The target was a DUF982 domain-containing protein from Rhizobium, possibly a single domain of the full protein.

Target sequence: MKWHTSAEFAPLMLVVSGSEKYKLVATLFQAAEMLTASWPIDDGEEYLIAIRACRNAIHGEIPAQDARAALIRAADEAGISVITVH

The site was mostly helical. Target residues Phe29, Ala32, Glu33, Thr36 and Ala37 formed one stretch, Leu48, Ile51, Arg52, Cys54, Arg55 and Ile58 formed another, and a loop contributed Trp3. The starting design was an 82-residue minibinder that met this surface mainly through its third helix.

Starting sequence: SVAAALKAVKTLSSEAKKLYGYIKDMKLSDDQAKTYKKMAEDFYNKAKEYEKKFKGMSDDIASAIFLVKIAANMIFEKVASS

Predicted structure:
Amino acid sequence: MKWHTSAEFAPLMLVVSGSEKYKLVATLFQAAEMLTASWPIDDGEEYLIAIRACRNAIHGEIPAQDARAALIRAADEAGISVITVH
Amino acid sequence: SVAAALKAVKTLSSEAKKLYGYIKDMKLSDDQAKTYKKMAEDFYNKAKEYEKKFKGMSDDIASAIFLVKIAANMIFEKVASS
């Protein structure tokens, strides 16, 4: 698979509500993996927008930063705390 | 129909996610790795087939196909790291 070379963006630390574990997300594939296997909902409006954004960014149709912004909104919708990493 | 196509893709996505969940914490034998690698390839190839077959039908279908591809990649990465 050629998925290892996805675009990077400024890192995020995601904390699922009720969990003390952090997930570092810094690439489009890591964002997509979170949305696929580690997300607490599957039908939220921002969740579906974030999936589309990650897909489009991986395809080079929008900047990776736009997918990052969509992931932040989806995390807020899902009750996932986001910590920006400078 | 759009509804039937979406259901088919969502079923495929659910199957791929379940397989990943089953194996994600396993220590895989060489034979298991070969089996799950082939299953991941089959999921990805089916996703490509559906992408062609359902092209232009709806964005929800395209997003569901994307999730199949991601789940298949997660299985492939698990197999490769064993």

All structures and binding effects described here were computed, and none was measured experimentally.

## Step 1: K69L/M74A

In helix 3 of the binder, Lys69 grazed target Trp3, while Met74 rested against target Glu33, Thr36 and Ala37. With K69L/M74A, the design underperformed the start in silico by a wide margin, so the start remained the current lead. The variant could not be placed reliably on the target. Lost methionine packing was a plausible cause, but this step could not separate the mutations.

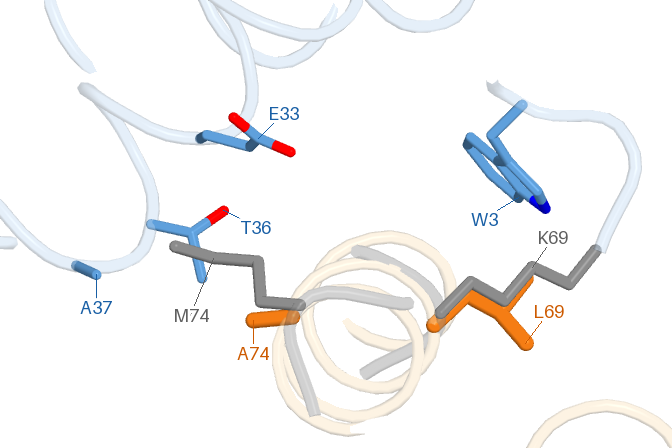
K69L/M74A laid onto the earlier design's pose, with old side chains in gray, new ones in orange, and target Trp3, Glu33, Thr36 and Ala37 in blue. Each close-up shows one of several predicted models, with close polar atoms joined by dashes; only those that persist from model to model count as bonds in the text.

## Step 2: S63D

S63D replaced a helix 3 serine that only brushed target Ile51, Arg52 and Arg55. It greatly outperformed the start in silico and became the current lead. Asp63 packed against Ile51 and Arg52 and formed salt bridges with both arginines, so charge complementarity probably drove the gain. Nearby, binder Asp60 took over the Arg52 salt bridge from binder Asp59, and binder Ala62 settled against Arg55.

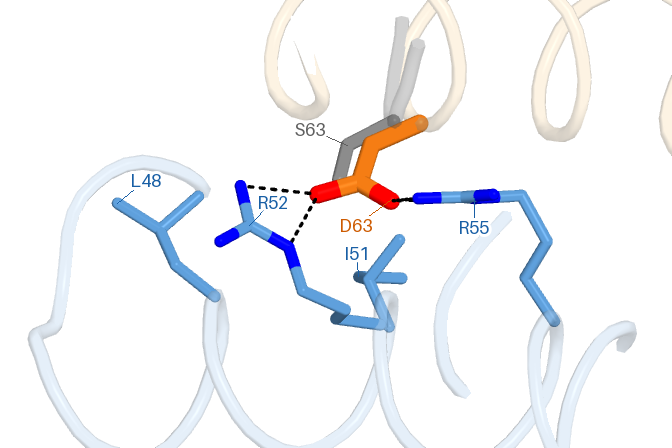
S63D beside target Leu48, Ile51, Arg52 and Arg55.

## Step 3: D63P/A71V

D63P/A71V changed the aspartate paired with target Arg52 and Arg55, along with an alanine in faint contact with target Thr36. The pair severely underperformed the current lead in silico and was dropped. No dependable pose emerged. Proline removes the charge and can disrupt a helix, although crowding by valine may also have contributed.

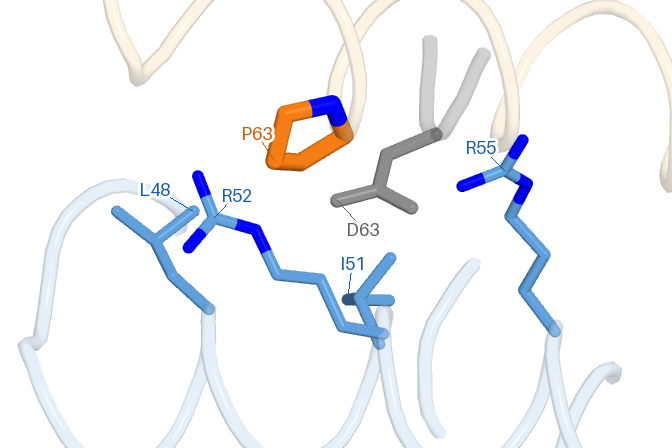
D63P with target Leu48, Ile51, Arg52 and Arg55.

## Step 4: A62Q

A62Q lengthened a helix 3 side chain that lay against target Arg55. In silico it was on a par with the current lead, which kept Ala62. The glutamine only skimmed Arg55, suggesting that this contact mattered little.

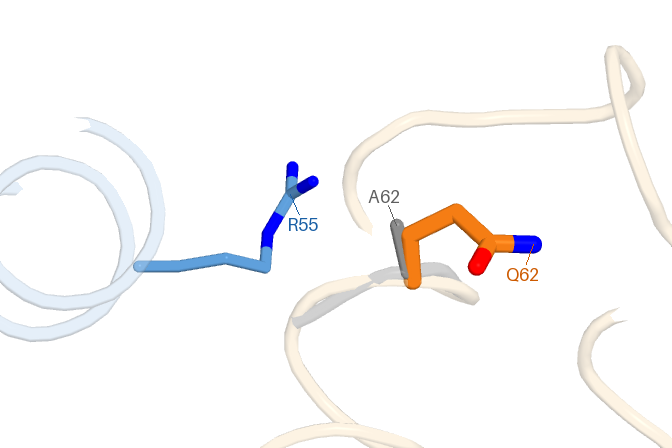
A62Q next to target Arg55.

## Step 5: D60F

D60F put an aromatic ring in place of an aspartate salt-bridged to target Arg52. The variant underperformed heavily in silico, and Asp60 stayed. Phe60 made only glancing contact with target Leu48, apparently a poor exchange for the charge pair.

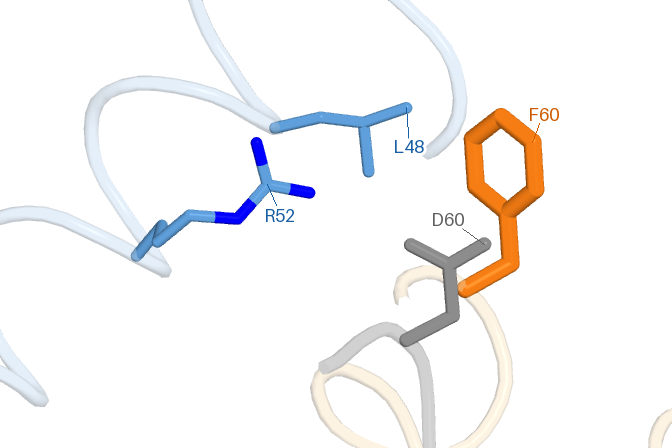
D60F near target Leu48 and Arg52.

## Step 6: E77M

Binder Glu77, late in helix 3, leaned on target Phe29 and sat close to the like charge of target Glu33. E77M roughly matched the current lead in silico and was not kept. Methionine preserved the Phe29 contact, while binder Ile70 lost its contact with Glu33. Simply removing the negative charge seemed to bring no net benefit.

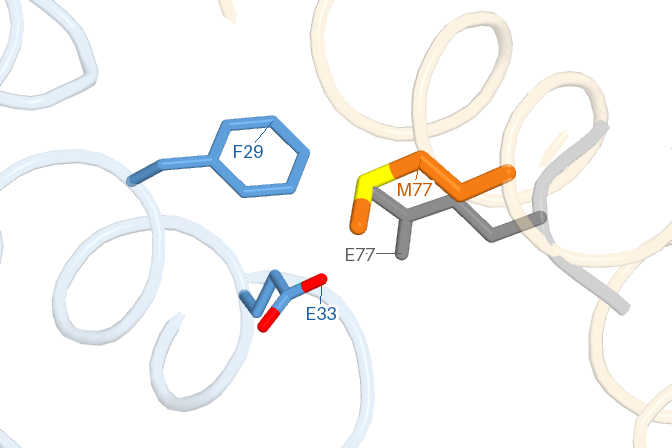
E77M with target Phe29 and Glu33.

## Step 7: I70V

I70V trimmed a helix 3 residue nestled among target Phe29, Ala32, Glu33 and Thr36. The computed result was essentially unchanged, and the current lead retained Ile70. Valine touched target Trp3 instead of Phe29 and kept the other contacts, while binder Leu67 lost touch with Thr36. A slightly smaller branched side chain appeared to fit about as well.

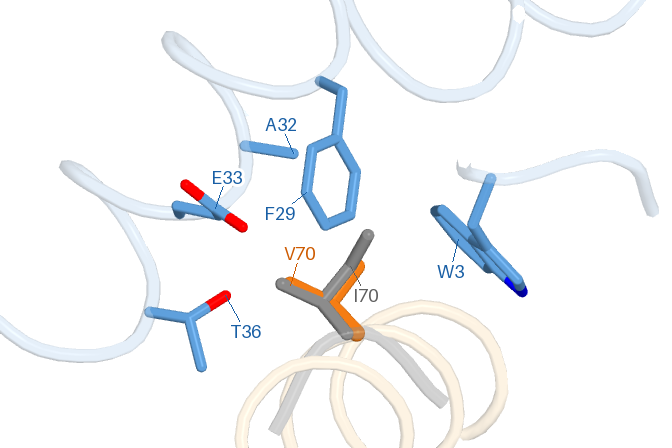
I70V among target Trp3, Phe29, Ala32, Glu33 and Thr36.

## Step 8: D59K

D59K reversed the charge of a helix 3 residue that packed against target Arg52 and formed a salt bridge with target Arg55. It strongly underperformed the current lead in silico and was discarded. The binding pose was uncertain, but a lysine here would give up the salt bridge and probably repel the arginines.

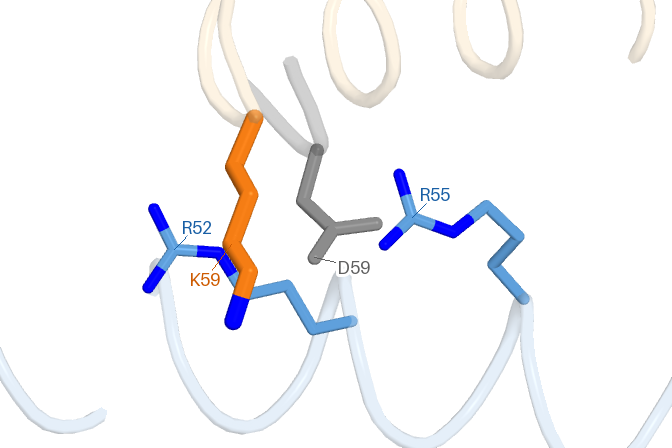
D59K beside target Arg52 and Arg55.

## Step 9: E77K

E77K reversed the charge of the glutamate lying on target Phe29 near target Glu33. This variant outperformed the current lead in silico and replaced it. Lys77 traded the Phe29 contact for a salt bridge with Glu33, and binder Ile70 again lost its Glu33 contact. Because neutral methionine had made little difference, the gain likely came from the added attraction more than from relieved repulsion.

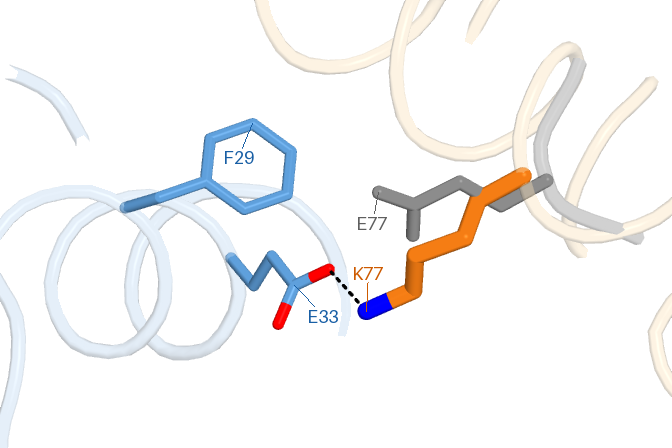
E77K with target Phe29 and Glu33.

## Step 10: F66I

Binder Phe66, in helix 3, spanned target Trp3, Ala32, Cys54, Arg55 and Ile58. With F66I, the design underperformed sharply in silico, so phenylalanine was retained. No trustworthy pose was obtained. The shorter, branched isoleucine presumably could not cover the surface reached by the flat ring.

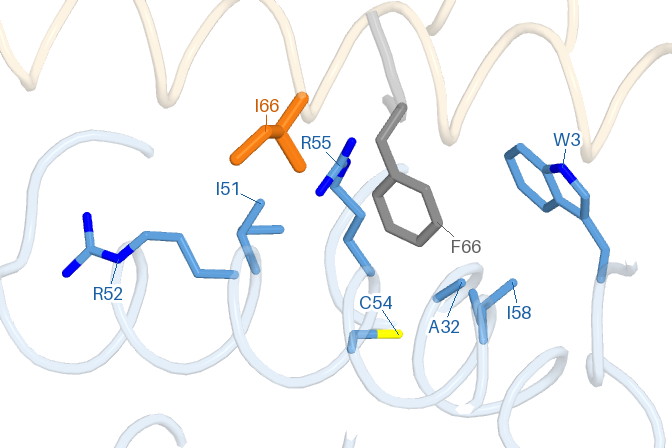
F66I amid target Trp3, Ala32, Cys54, Arg55 and Ile58.

## Step 11: I70Y

I70Y introduced a large ring where isoleucine now contacted target Trp3, Phe29, Ala32 and Thr36. In silico the variant underperformed the current lead by a large margin and was set aside. Its placement on the target was unresolved. Given that valine had been tolerated, tyrosine was probably too bulky or too polar for this space.

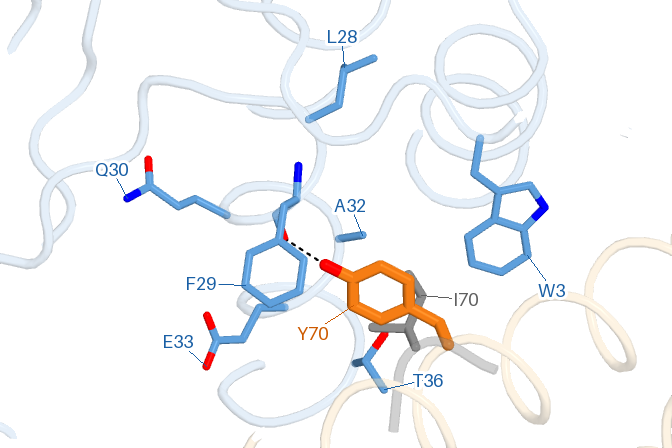
I70Y among target Trp3, Phe29, Ala32, Glu33 and Thr36.

## Step 12: T35K

T35K altered a helix 2 threonine that had no persistent contact with the target. The variant came out about level with the current lead in silico and was not carried forward. Lysine found no stable partner either, consistent with a position outside the interface.

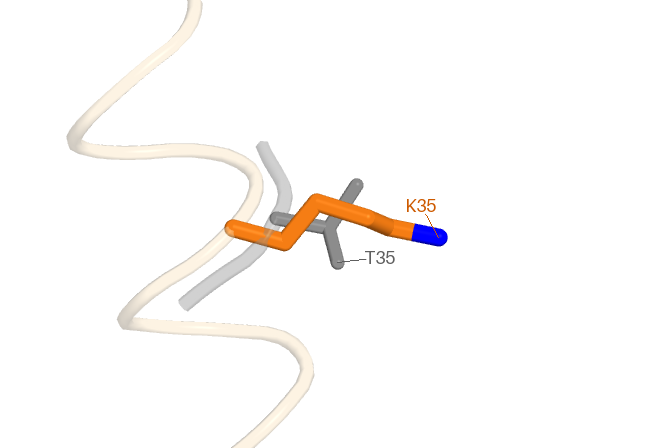
T35K, with no target residue close enough to be drawn.

## Step 13: E15K

E15K reversed a charge on helix 1, where Glu15 did not steadily engage the target. It made no appreciable difference in silico, and the current lead stood. Lys15 also lacked a lasting contact, suggesting that added positive charge needed a partner on the target to help.

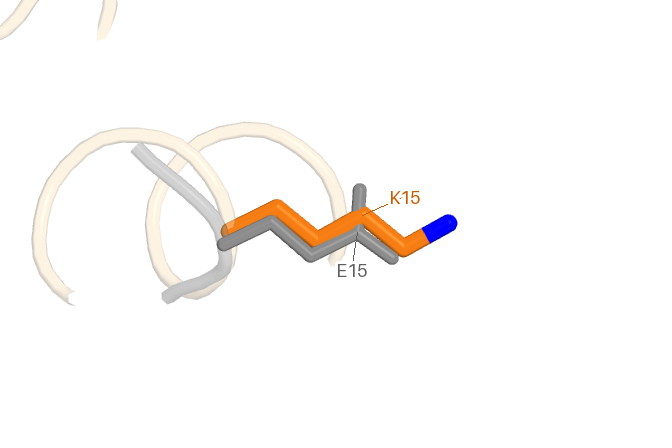
E15K, with no target residue near enough to appear.

## Step 14: S13L/G21H

S13L/G21H changed two helix 1 residues, neither in regular contact with the target. Together the mutations outperformed the current lead in silico, and both were carried forward. His21 packed against target Ala37 and hydrogen-bonded to its backbone, Leu13 made no sustained target contact, and binder Ala62 lost its packing against target Arg55. The histidine contacts offered one explanation, but replacing serine and glycine could also have stabilized the helix, and neither mutation was tried alone.

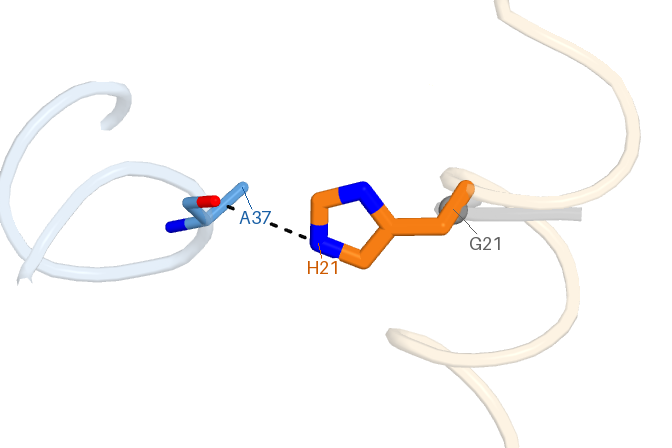
G21H next to target Ala37.

## Step 15: M74A

M74A, this time by itself, shortened the side chain lying across target Glu33, Thr36 and Ala37. It greatly underperformed the current lead in silico, and Met74 stayed. Alanine kept only a faint contact with Glu33, although binder Ile70 regained packing there. The methionine's reach therefore seemed important, and its loss may have been enough to explain step 1.

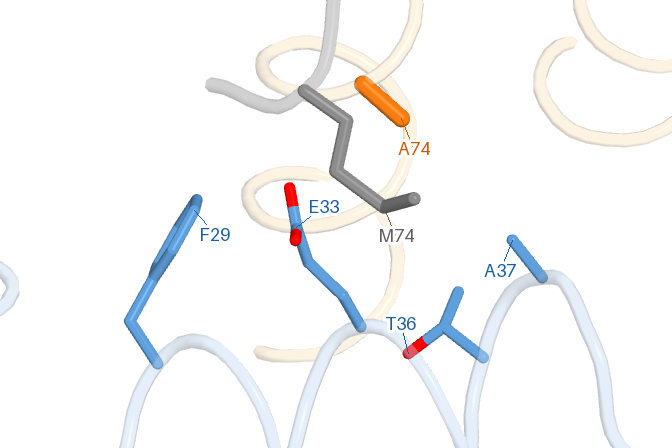
M74A with target Phe29, Glu33, Thr36 and Ala37.

## Step 16: F66H

F66H placed a smaller, more polar ring where phenylalanine met target Trp3, Ala32, Cys54, Arg55 and Ile58. The current lead was unchanged, as the variant severely underperformed it in silico. No reliable complex was predicted. An aromatic ring alone was apparently insufficient on this largely nonpolar patch.

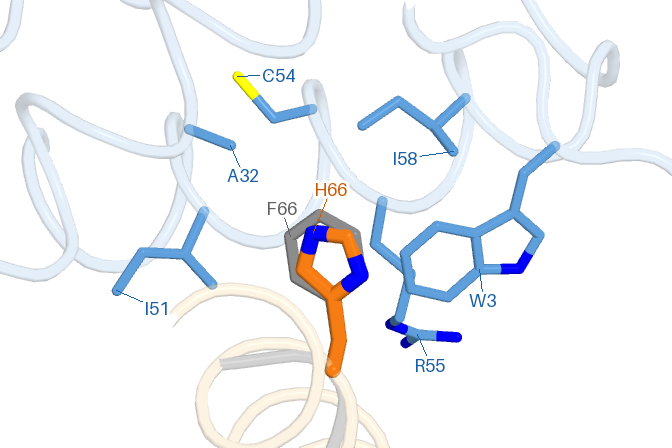
F66H laid onto the earlier design's pose, with target Trp3, Ala32, Ile51, Cys54, Arg55 and Ile58.

## Step 17: F66W

F66W enlarged the ring that rested on the same target patch, from Trp3 and Ala32 across to Ile58. The variant underperformed heavily in silico and was not kept. Trp66 retained those contacts and added target Ile51, and binder Leu67 regained target Thr36. However, binder Lys17 lost Thr36, and binder Asp59 lost both its packing against target Arg52 and its salt bridge with target Arg55. The larger ring may have shifted the binder at the expense of these interactions.

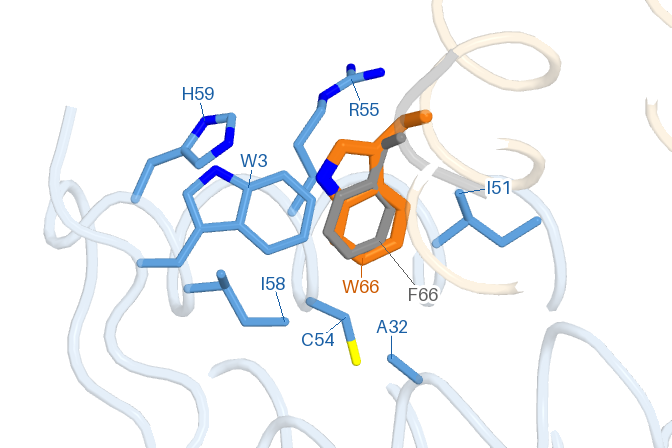
F66W amid target Trp3, Ala32, Ile51, Cys54, Arg55 and Ile58.

## The best design

The best design overall came from step 14 and carried S13L/G21H/S63D/E77K. It far outperformed the start in silico, and its interface was predicted with confidence.

Final sequence: SVAAALKAVKTLLSEAKKLYHYIKDMKLSDDQAKTYKKMAEDFYNKAKEYEKKFKGMSDDIADAIFLVKIAANMIFKKVASS

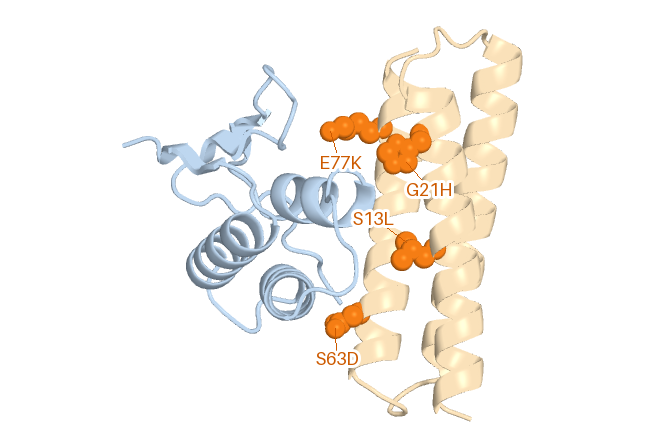
The whole final complex, with the target in pale blue, the binder in pale orange, and side chains that differ from the start as orange spheres.

## What the target wanted

The predictions favored a binder helix with a nonpolar middle and charges matched to the target on either side. At one end, binder Asp59, Asp60 and Asp63 supplied negative charge to target Arg52 and Arg55. At the other, binder Lys77 supplied positive charge to target Glu33. Between them, the favored binder side chains were phenylalanine at 66, a compact branched residue such as isoleucine or valine at 70, and the long methionine at 74. On helix 1, Leu13 and His21 were favored as a pair, with the histidine reaching the backbone of target Ala37.

The mutations tried at binder positions 15, 35 and 62 had little effect on predicted binding. The predictions argued against replacing the acidic cluster with nonpolar or positive residues, exchanging Phe66 for a smaller, more polar or larger side chain, putting a bulky ring at 70, or cutting back Met74.